Q: What is the target, and how does the starting design sit on it?

A: The target is the bacterial UPF0102 protein HRbin29_01455: MVTGRQRLGAFAERVARHFLEARGYRFIEANVRLSPGEIDLVMRDGDEVVAVEVRARRDAEGAAAESVGRRKLQRLWRCAAAYAEARGVPLERMRVELVAVELSARGRVERVEHFTALEIPDEDPAAW

The starting design is a 75-residue minibinder: MSRRERRRRRLAAIILRKVRPLLKMIREGRGEEAKELMRELLRMNEEILVEVVFSNFDEEEKQLIFDVKDEVRAE

Predicted structure:
């Protein structure tokens, strides 16, 4: 059964995909389930493959800035590494990005924030 | 307002006027005509097309437009 929150997330993922396509990314796949977790979108930007986390809010209190904490960043990079292994992509060609989508109740896109090329954690990548 | 900004505004208005009949074609089941118009819109300016769609249509309308765009991009 699809909840209102799941529908919001799915729509926000389409918004993020089209936002990125308009900026020259190409769509590869969505909602990729991997052992450490799920990747919302996988896009190609030139010779690089980008794992994209999509965050959605409806009727938010305004323009609250988004941020990515260290724990979340580690999880995203574990998923990206698992994806790279599963698809035969060299890890040095992987990127992780975040797109935050703010929607009105009627589905108007009020804001899209794009956080490009999030840094790989400086801890031991093998320990992820 | 700069010359570039004026040009973008004019192009956005043109694109918006074409997206409205695109929706009509979709709702009438005229899928091949809708795809041809979408190809024209993408050739004009994809970034502006997406901005226009984000700003001017509700969720259901966006889904219909995105469906056609995805079909064209998959070709």
């Amino acid at each position: 059964m699809v909840t209102g929150r799941q529908r919001l997330g799915a729509f926000a993922e389409r918004v993020a995909r089209h936002f990125l396509e308009a900026r020259g990314y190409r769509f590869i796949e969505a909602n990729v389930r991997l052992s450490p977790g799920e990747i919302d979108l996988v896009m190609r930007d030139g010779d690089e493959v980008v794992a994209v986390e999509v965050r959605a809010r409806r009727d938010a209190e305004g323009a609250a800035a988004e941020s990515v904490g260290r724990r979340k960043l580690q999880r995203l990079w574990r998923c990206a590494a698992a994806y790279a292994e599963a698809r035969g992509v060299p890890l040095e060609r992987m990127r992780v990005e975040l797109v935050a989508v703010e929607l009105s109740a009627r589905g108007r896109v009020e804001r899209v924030e794009h956080f490009t090329a999030l840094e790989i954690p400086d801890e031991d990548p093998a320990a992820w | 307002m700069s010359r570039r900004e004026r040009r973008r505004r004019r192009l956005a208005a043109i694109i918006l006027r074409k997206v409205r009949p695109l929706l009509k074609m979709i709702r009438e089941g005229r899928g091949e005509e809708a795809k041809e118009l979408m190809r024209e819109l993408l050739r004009m300016n994809e970034e502006i097309l997406v901005e226009v769609v984000f700003s001017n249509f509700d969720e259901e309308e966006k889904q219909l437009i995105f469906d056609v765009k995805d079909e064209v991009r998959a070709e």

The binder's third and fourth helices lie against the target helix carrying Phe11, Arg14 and His18, and reach the loop around target Val109. All structures and binding outcomes here are computed, not measured. Each candidate is compared with the template, the best design so far.

Q: How does mutating binder Glu46 to Arg alter recognition of the target?

A: Predicted recognition worsens sharply. Glu46 rests on target Ala22, near the like-charged Glu21. Reversing the charge looks attractive on paper, yet this candidate has no reliable docking position.

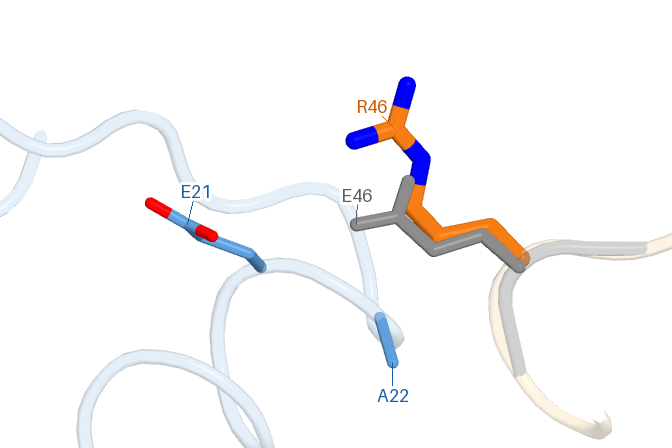
Glu46 to Arg, overlaid on the template's pose near Glu21 and Ala22, with the old side chain gray, the new one orange and target residues blue. In every panel, a dashed line is a polar contact in that particular model; the text counts only contacts that most of the models share.

Q: Does Glu47 to Met with Phe54 to Trp weaken binding?

A: Yes, predicted binding falls steeply, and placement becomes uncertain. Glu47 forms a salt bridge with target Arg23, while Phe54 nestles against target Val15, Phe19 and Val109. Met cannot pair charges and Trp may be too bulky, but their effects can't be separated.

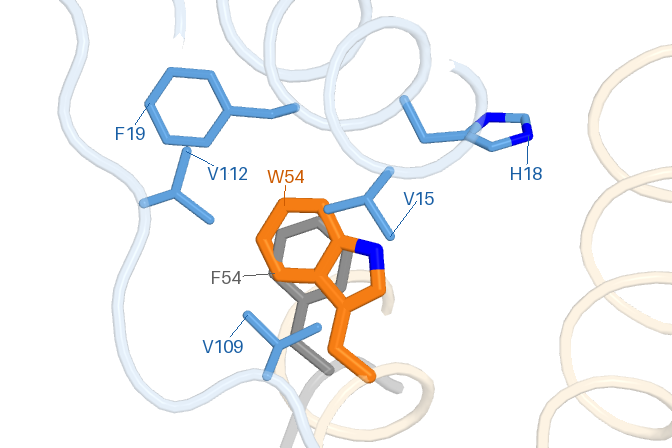
Phe54 to Trp, with target Val15, Phe19 and Val109.

Q: Quick sanity check on Asn45 to Ser with Gln63 to Asn: gain, loss, or wash?

A: A predicted gain. Neither residue at loop position 45 touches the target consistently. Asn63, like the longer Gln, lies against target Phe11 and hydrogen-bonds to Arg14, so the contacts don't explain the improvement or say which mutation supplies it. Both enter the template.

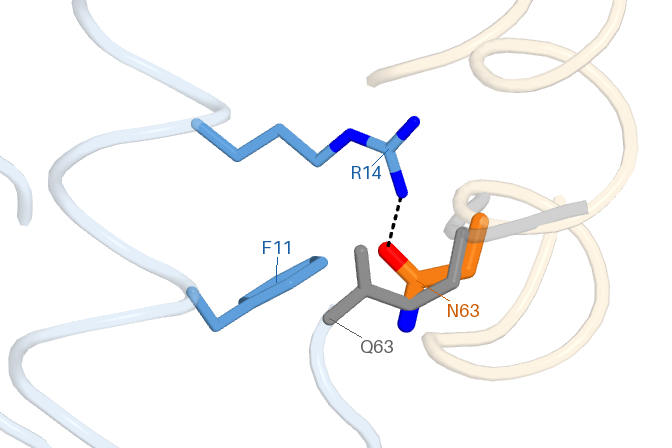
Gln63 to Asn, with target Phe11 and Arg14.

Q: Can you tell me whether Glu46 to Leu damages the interface?

A: Yes, predicted binding suffers badly. Leu removes the like charge near target Glu21 and could in principle cover Ala22, but no dependable arrangement emerges. The contacts of Glu46 don't explain this sensitivity.

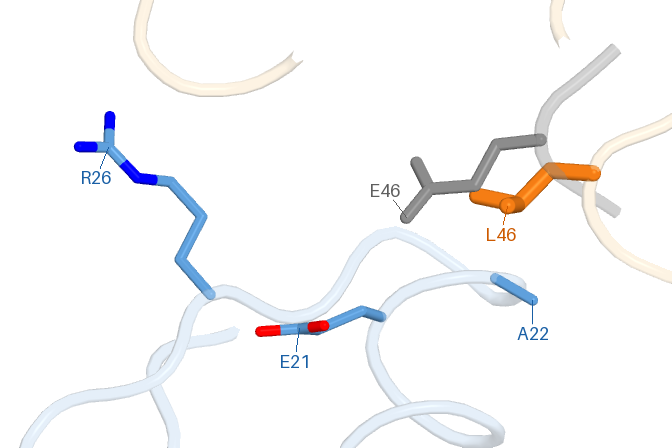
Glu46 to Leu, with target Glu21, Ala22 and Arg26.

Q: True or false: Phe66 to Asn with Lys69 to His strengthens binding.

A: False; modelled binding gets much weaker, with no trustworthy pose. Phe66 lies against target Arg14 and His18, and Lys69 hydrogen-bonds to His18 and pairs with Glu21. The candidate gives up both an aromatic ring and a long, positive side chain; either could matter.

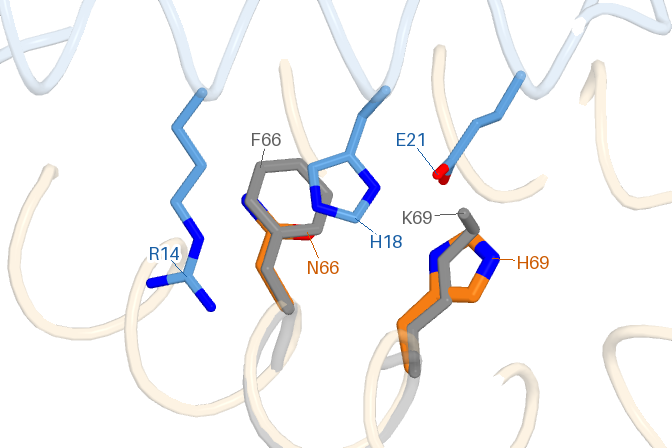
Phe66 to Asn and Lys69 to His, overlaid on the template's pose near target Arg14, His18 and Glu21.

Q: How does Glu46 to Arg affect recognition now that the template has Ser45 and Asn63?

A: Predicted recognition again worsens greatly. The contact with target Ala22 gives way to an uncertain pose, so the new background doesn't rescue the charge reversal.

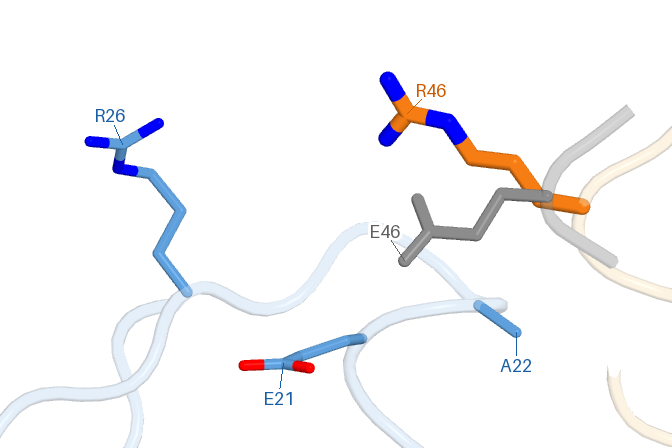
Glu46 to Arg, with target Glu21, Ala22 and Arg26.

Q: Does Ser2 to Arg weaken binding?

A: No, predicted binding looks unaffected. Near the binder's N-terminus, neither side chain makes lasting contact with the target. The template keeps Ser2.

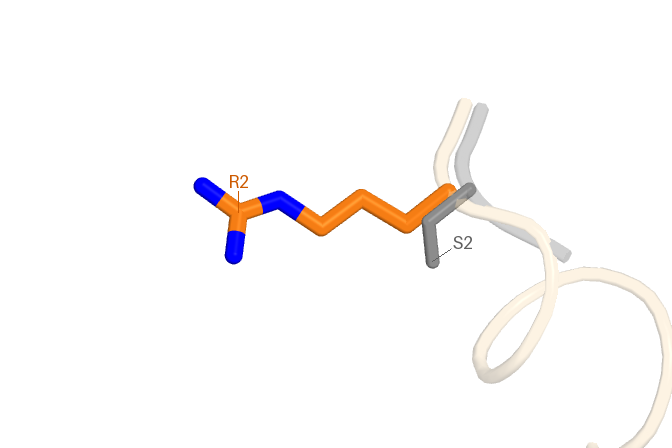
Ser2 to Arg, with no target residue close enough to draw.

Q: Asp67 to Ser: gain, loss, or wash?

A: A large predicted loss. Asp67, on the fourth helix, forms a salt bridge with target Arg14. With neutral Ser the binder finds no convincing position, suggesting that this charge pair helps anchor it.

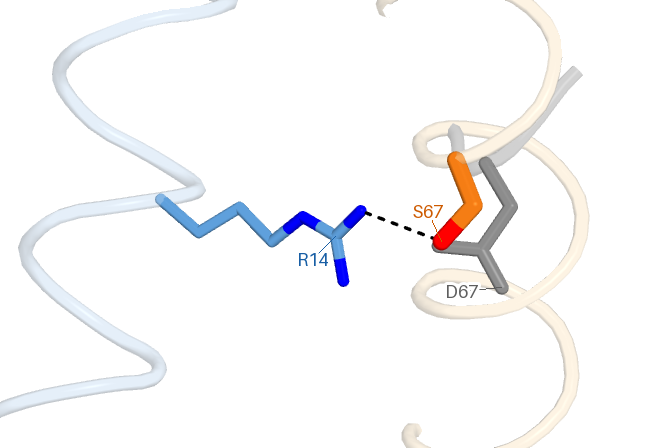
Asp67 to Ser, with target Arg14.

Q: Would Asp70 to Asn damage the interface?

A: Yes, binding is expected to suffer severely. Asp70 pairs with target Arg14 and Arg17 and hydrogen-bonds to His18. Asn is similar in shape but uncharged, and the docking becomes unreliable. Attraction to the arginines probably outweighs any repulsion from nearby target Glu21.

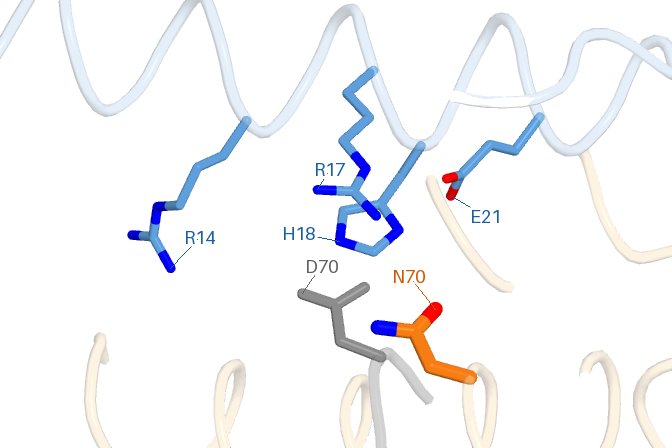
Asp70 to Asn, with target Arg14, Arg17, His18 and Glu21.

Q: True or false: Phe54 to Asn strengthens binding.

A: False; predicted binding is far weaker, and the pose is unresolved. A small polar amide is presumably a poor substitute for the ring covering the target's hydrophobic Val15, Phe19 and Val109.

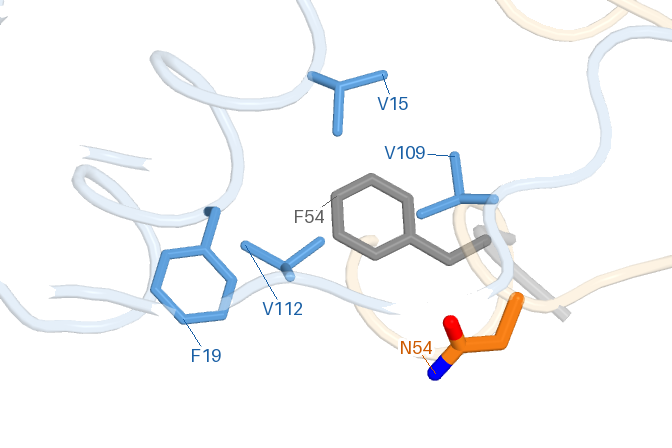
Phe54 to Asn, with target Val15, Phe19, Val109 and Val112.

Q: How does Glu46 to Gln with Asn63 to Asp alter recognition?

A: Predicted recognition worsens, though the binder still docks. Gln46 stays on target Ala22 and adds a hydrogen bond to the Glu21 backbone. Asp63 turns the hydrogen bond to target Arg14 into a salt bridge but leaves Phe11. Meanwhile, binder Phe66 loses its contact with Arg14, and Asp70 its hydrogen bond to His18. Those losses may outweigh the new bonds, but neither mutation can be singled out.

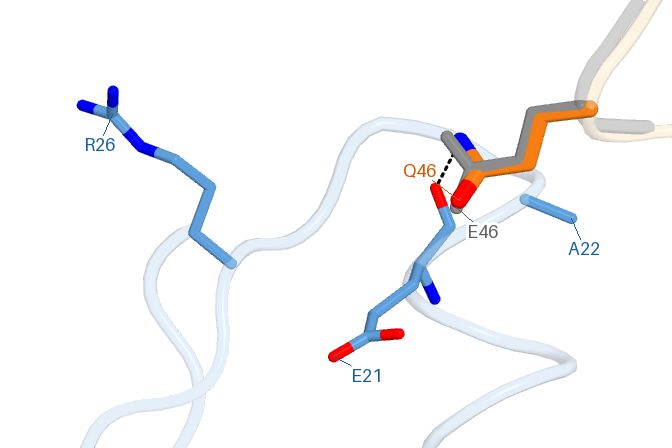
Glu46 to Gln, with target Glu21, Ala22 and Arg26.

Q: Does Phe66 to Asn alone weaken binding?

A: Yes, greatly, in the prediction. Even with Lys69 intact, removing the ring from target Arg14 and His18 leaves the binder without a clear placement. Their flat side chains likely favor a broad aromatic partner.

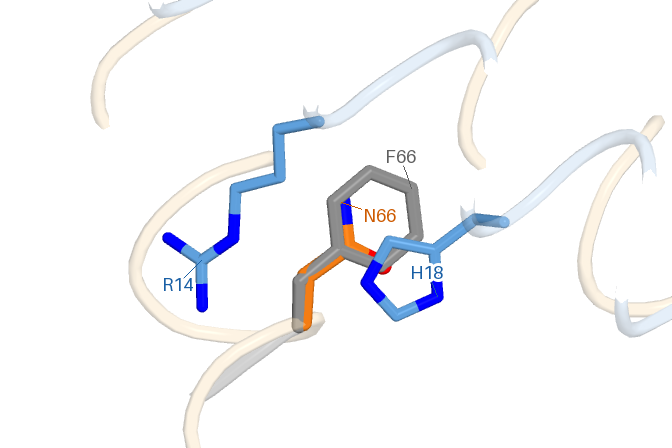
Phe66 to Asn, overlaid on the template's pose near target Arg14 and His18.

Q: Is Phe54 to Glu a gain, a loss, or a wash?

A: A heavy predicted loss, with no credible pose. Glu would bring a charge to the greasy target patch of Val15, Phe19 and Val109. Like Asn, it probably cannot replace the ring's packing.

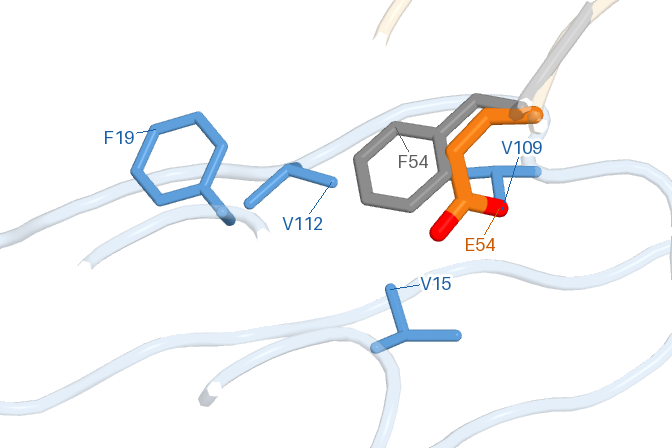
Phe54 to Glu, overlaid on the template's pose near target Val15, Phe19 and Val109.

Q: Could you tell me whether Asp70 to Glu damages the interface?

A: No, it benefits predicted binding. Glu keeps both salt bridges to target Arg14 and Arg17 and the hydrogen bond to His18. It also lies against Arg17 and His18, and its charge no longer sits near Glu21. The extra methylene plausibly gives a better reach here. Glu70 joins the template.

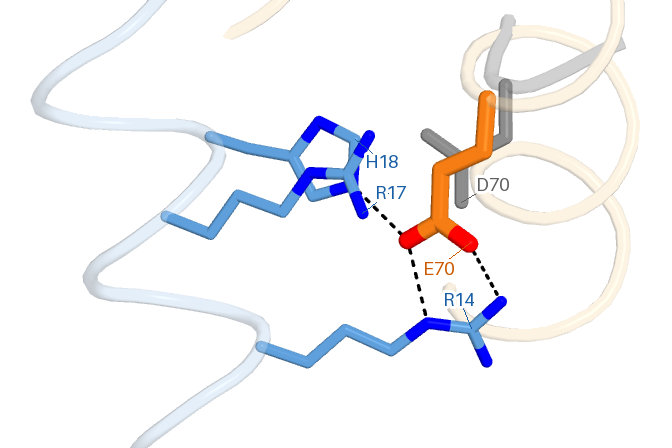
Asp70 to Glu, with target Arg14, Arg17 and His18.

Q: True or false: Phe54 to Met with Lys62 to Arg strengthens binding.

A: False; computed binding gets much weaker. Met54 touches the same hydrophobic residues as Phe. Arg62 keeps the hydrogen bond to the target Gly107 backbone but shifts from Phe11 to Val15. Binder Asn63 also leaves Phe11, Glu46 stops touching Glu21, and Ser55 loses a backbone hydrogen bond with Arg108, while Glu47 regains its salt bridge with Arg23. Uncovering Phe11 may be costly, though losing the ring at 54 could also contribute.

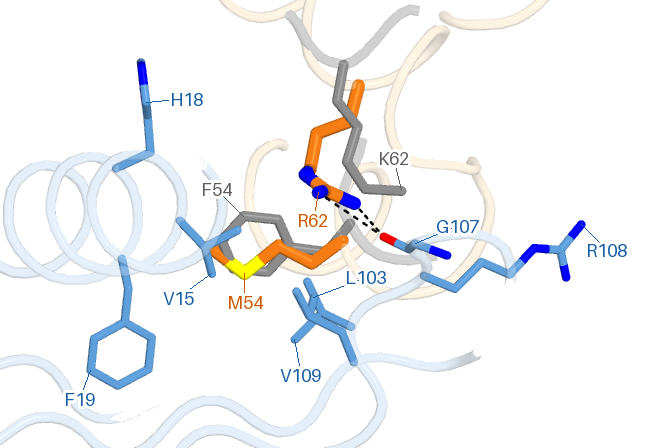
Phe54 to Met and Lys62 to Arg, with target Val15, Phe19, Gly107 and Val109.

Q: What does Asp67 to Gln with Lys69 to His do to recognition?

A: Predicted recognition deteriorates sharply, and no firm pose remains. The pair removes the charges that meet target Arg14 and Glu21. That fits the Ser67 result, but His69 again has a companion mutation, so its own effect is unknown.

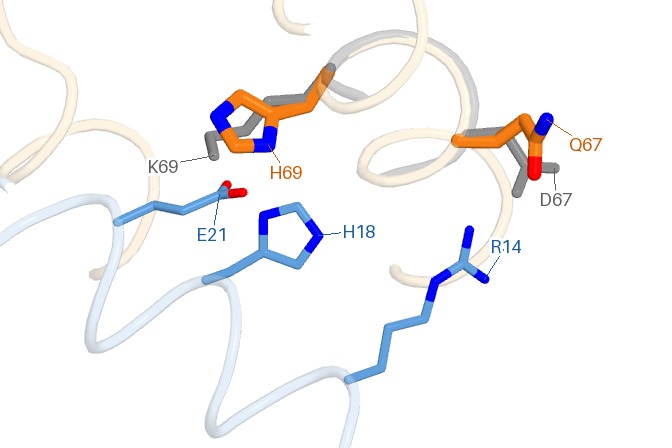
Asp67 to Gln and Lys69 to His, overlaid on the template's pose near target Arg14, His18 and Glu21.

Q: Does Lys62 to Ile weaken binding?

A: No, it strengthens predicted binding. Ile gives up the hydrogen bond to target Gly107 but stays on Phe11, whose ring likely suits a compact hydrophobic neighbor. Binder Glu59 and Asn63 gain backbone hydrogen bonds with Gly107 and Arg14, respectively. The Glu46–Glu21 and Ser55–Arg108 contacts vanish here too, so they seem dispensable. The template takes Ile62.

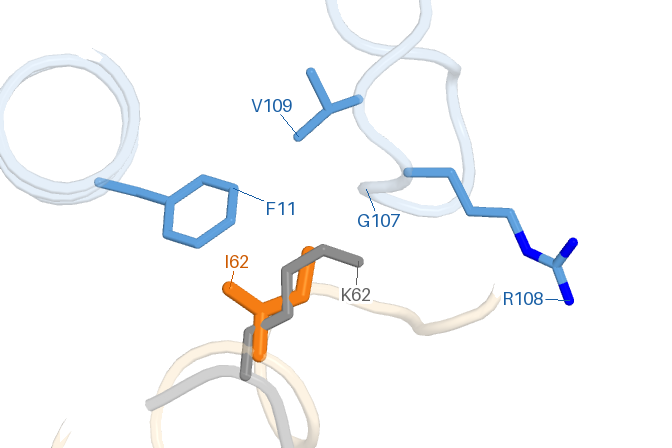
Lys62 to Ile, with target Phe11 and Gly107.

Q: Quick check on Glu70 back to Asp: gain, loss, or wash?

A: A predicted wash. Asp keeps the bonds to target Arg14 and His18, loses the Arg17 salt bridge and the packing, and sits near Glu21 again. Glu's earlier advantage therefore seems to depend on the background, while the negative charge is the consistent feature. The template retains Glu70.

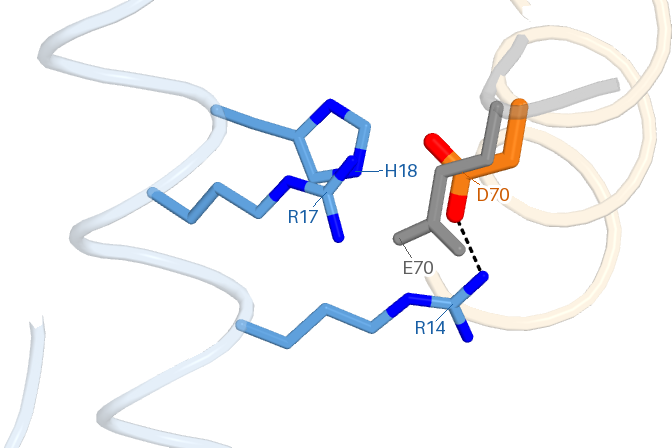
Glu70 to Asp, with target Arg14, Arg17 and His18.

Q: Which design comes out best overall?

A: The one combining Asn45 to Ser, Lys62 to Ile, Gln63 to Asn and Asp70 to Glu: MSRRERRRRRLAAIILRKVRPLLKMIREGRGEEAKELMRELLRMSEEILVEVVFSNFDEEEINLIFDVKEEVRAE

Its predicted binding is far better than the starting design's, and its interface is modelled with confidence.

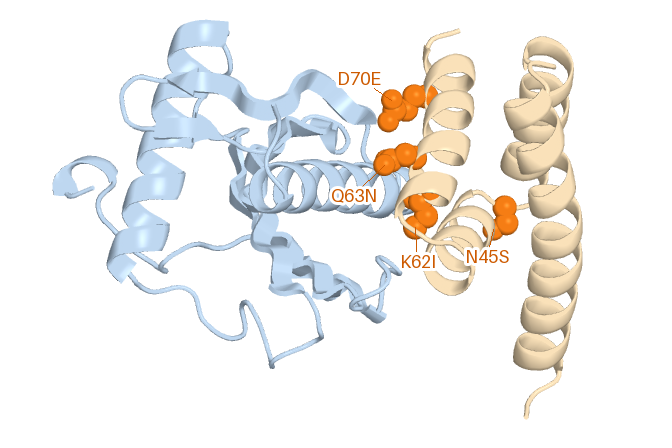
The final complex, with the target pale blue, the binder pale orange and side chains that differ from the start as orange spheres.

Q: What does this target want from a binder?

A: The predictions favor two aromatic anchors: binder Phe54 on target Val15, Phe19, Val109 and Val112, and binder Phe66 against target Arg14 and His18. They favor negative charges at binder positions 67 and 70, facing the target's arginines, with either Glu or Asp serving at 70 in the final design.

Target Phe11 appears best covered by hydrophobic Ile62 alongside Asn63 and Glu59. Binder Lys69 engages target His18 and Glu21, although no candidate isolates its value.

The predictions argue against polar replacements for either phenylalanine, neutralizing position 67 or 70, and putting Arg or Leu at position 46, where Glu is favored despite the like charge nearby.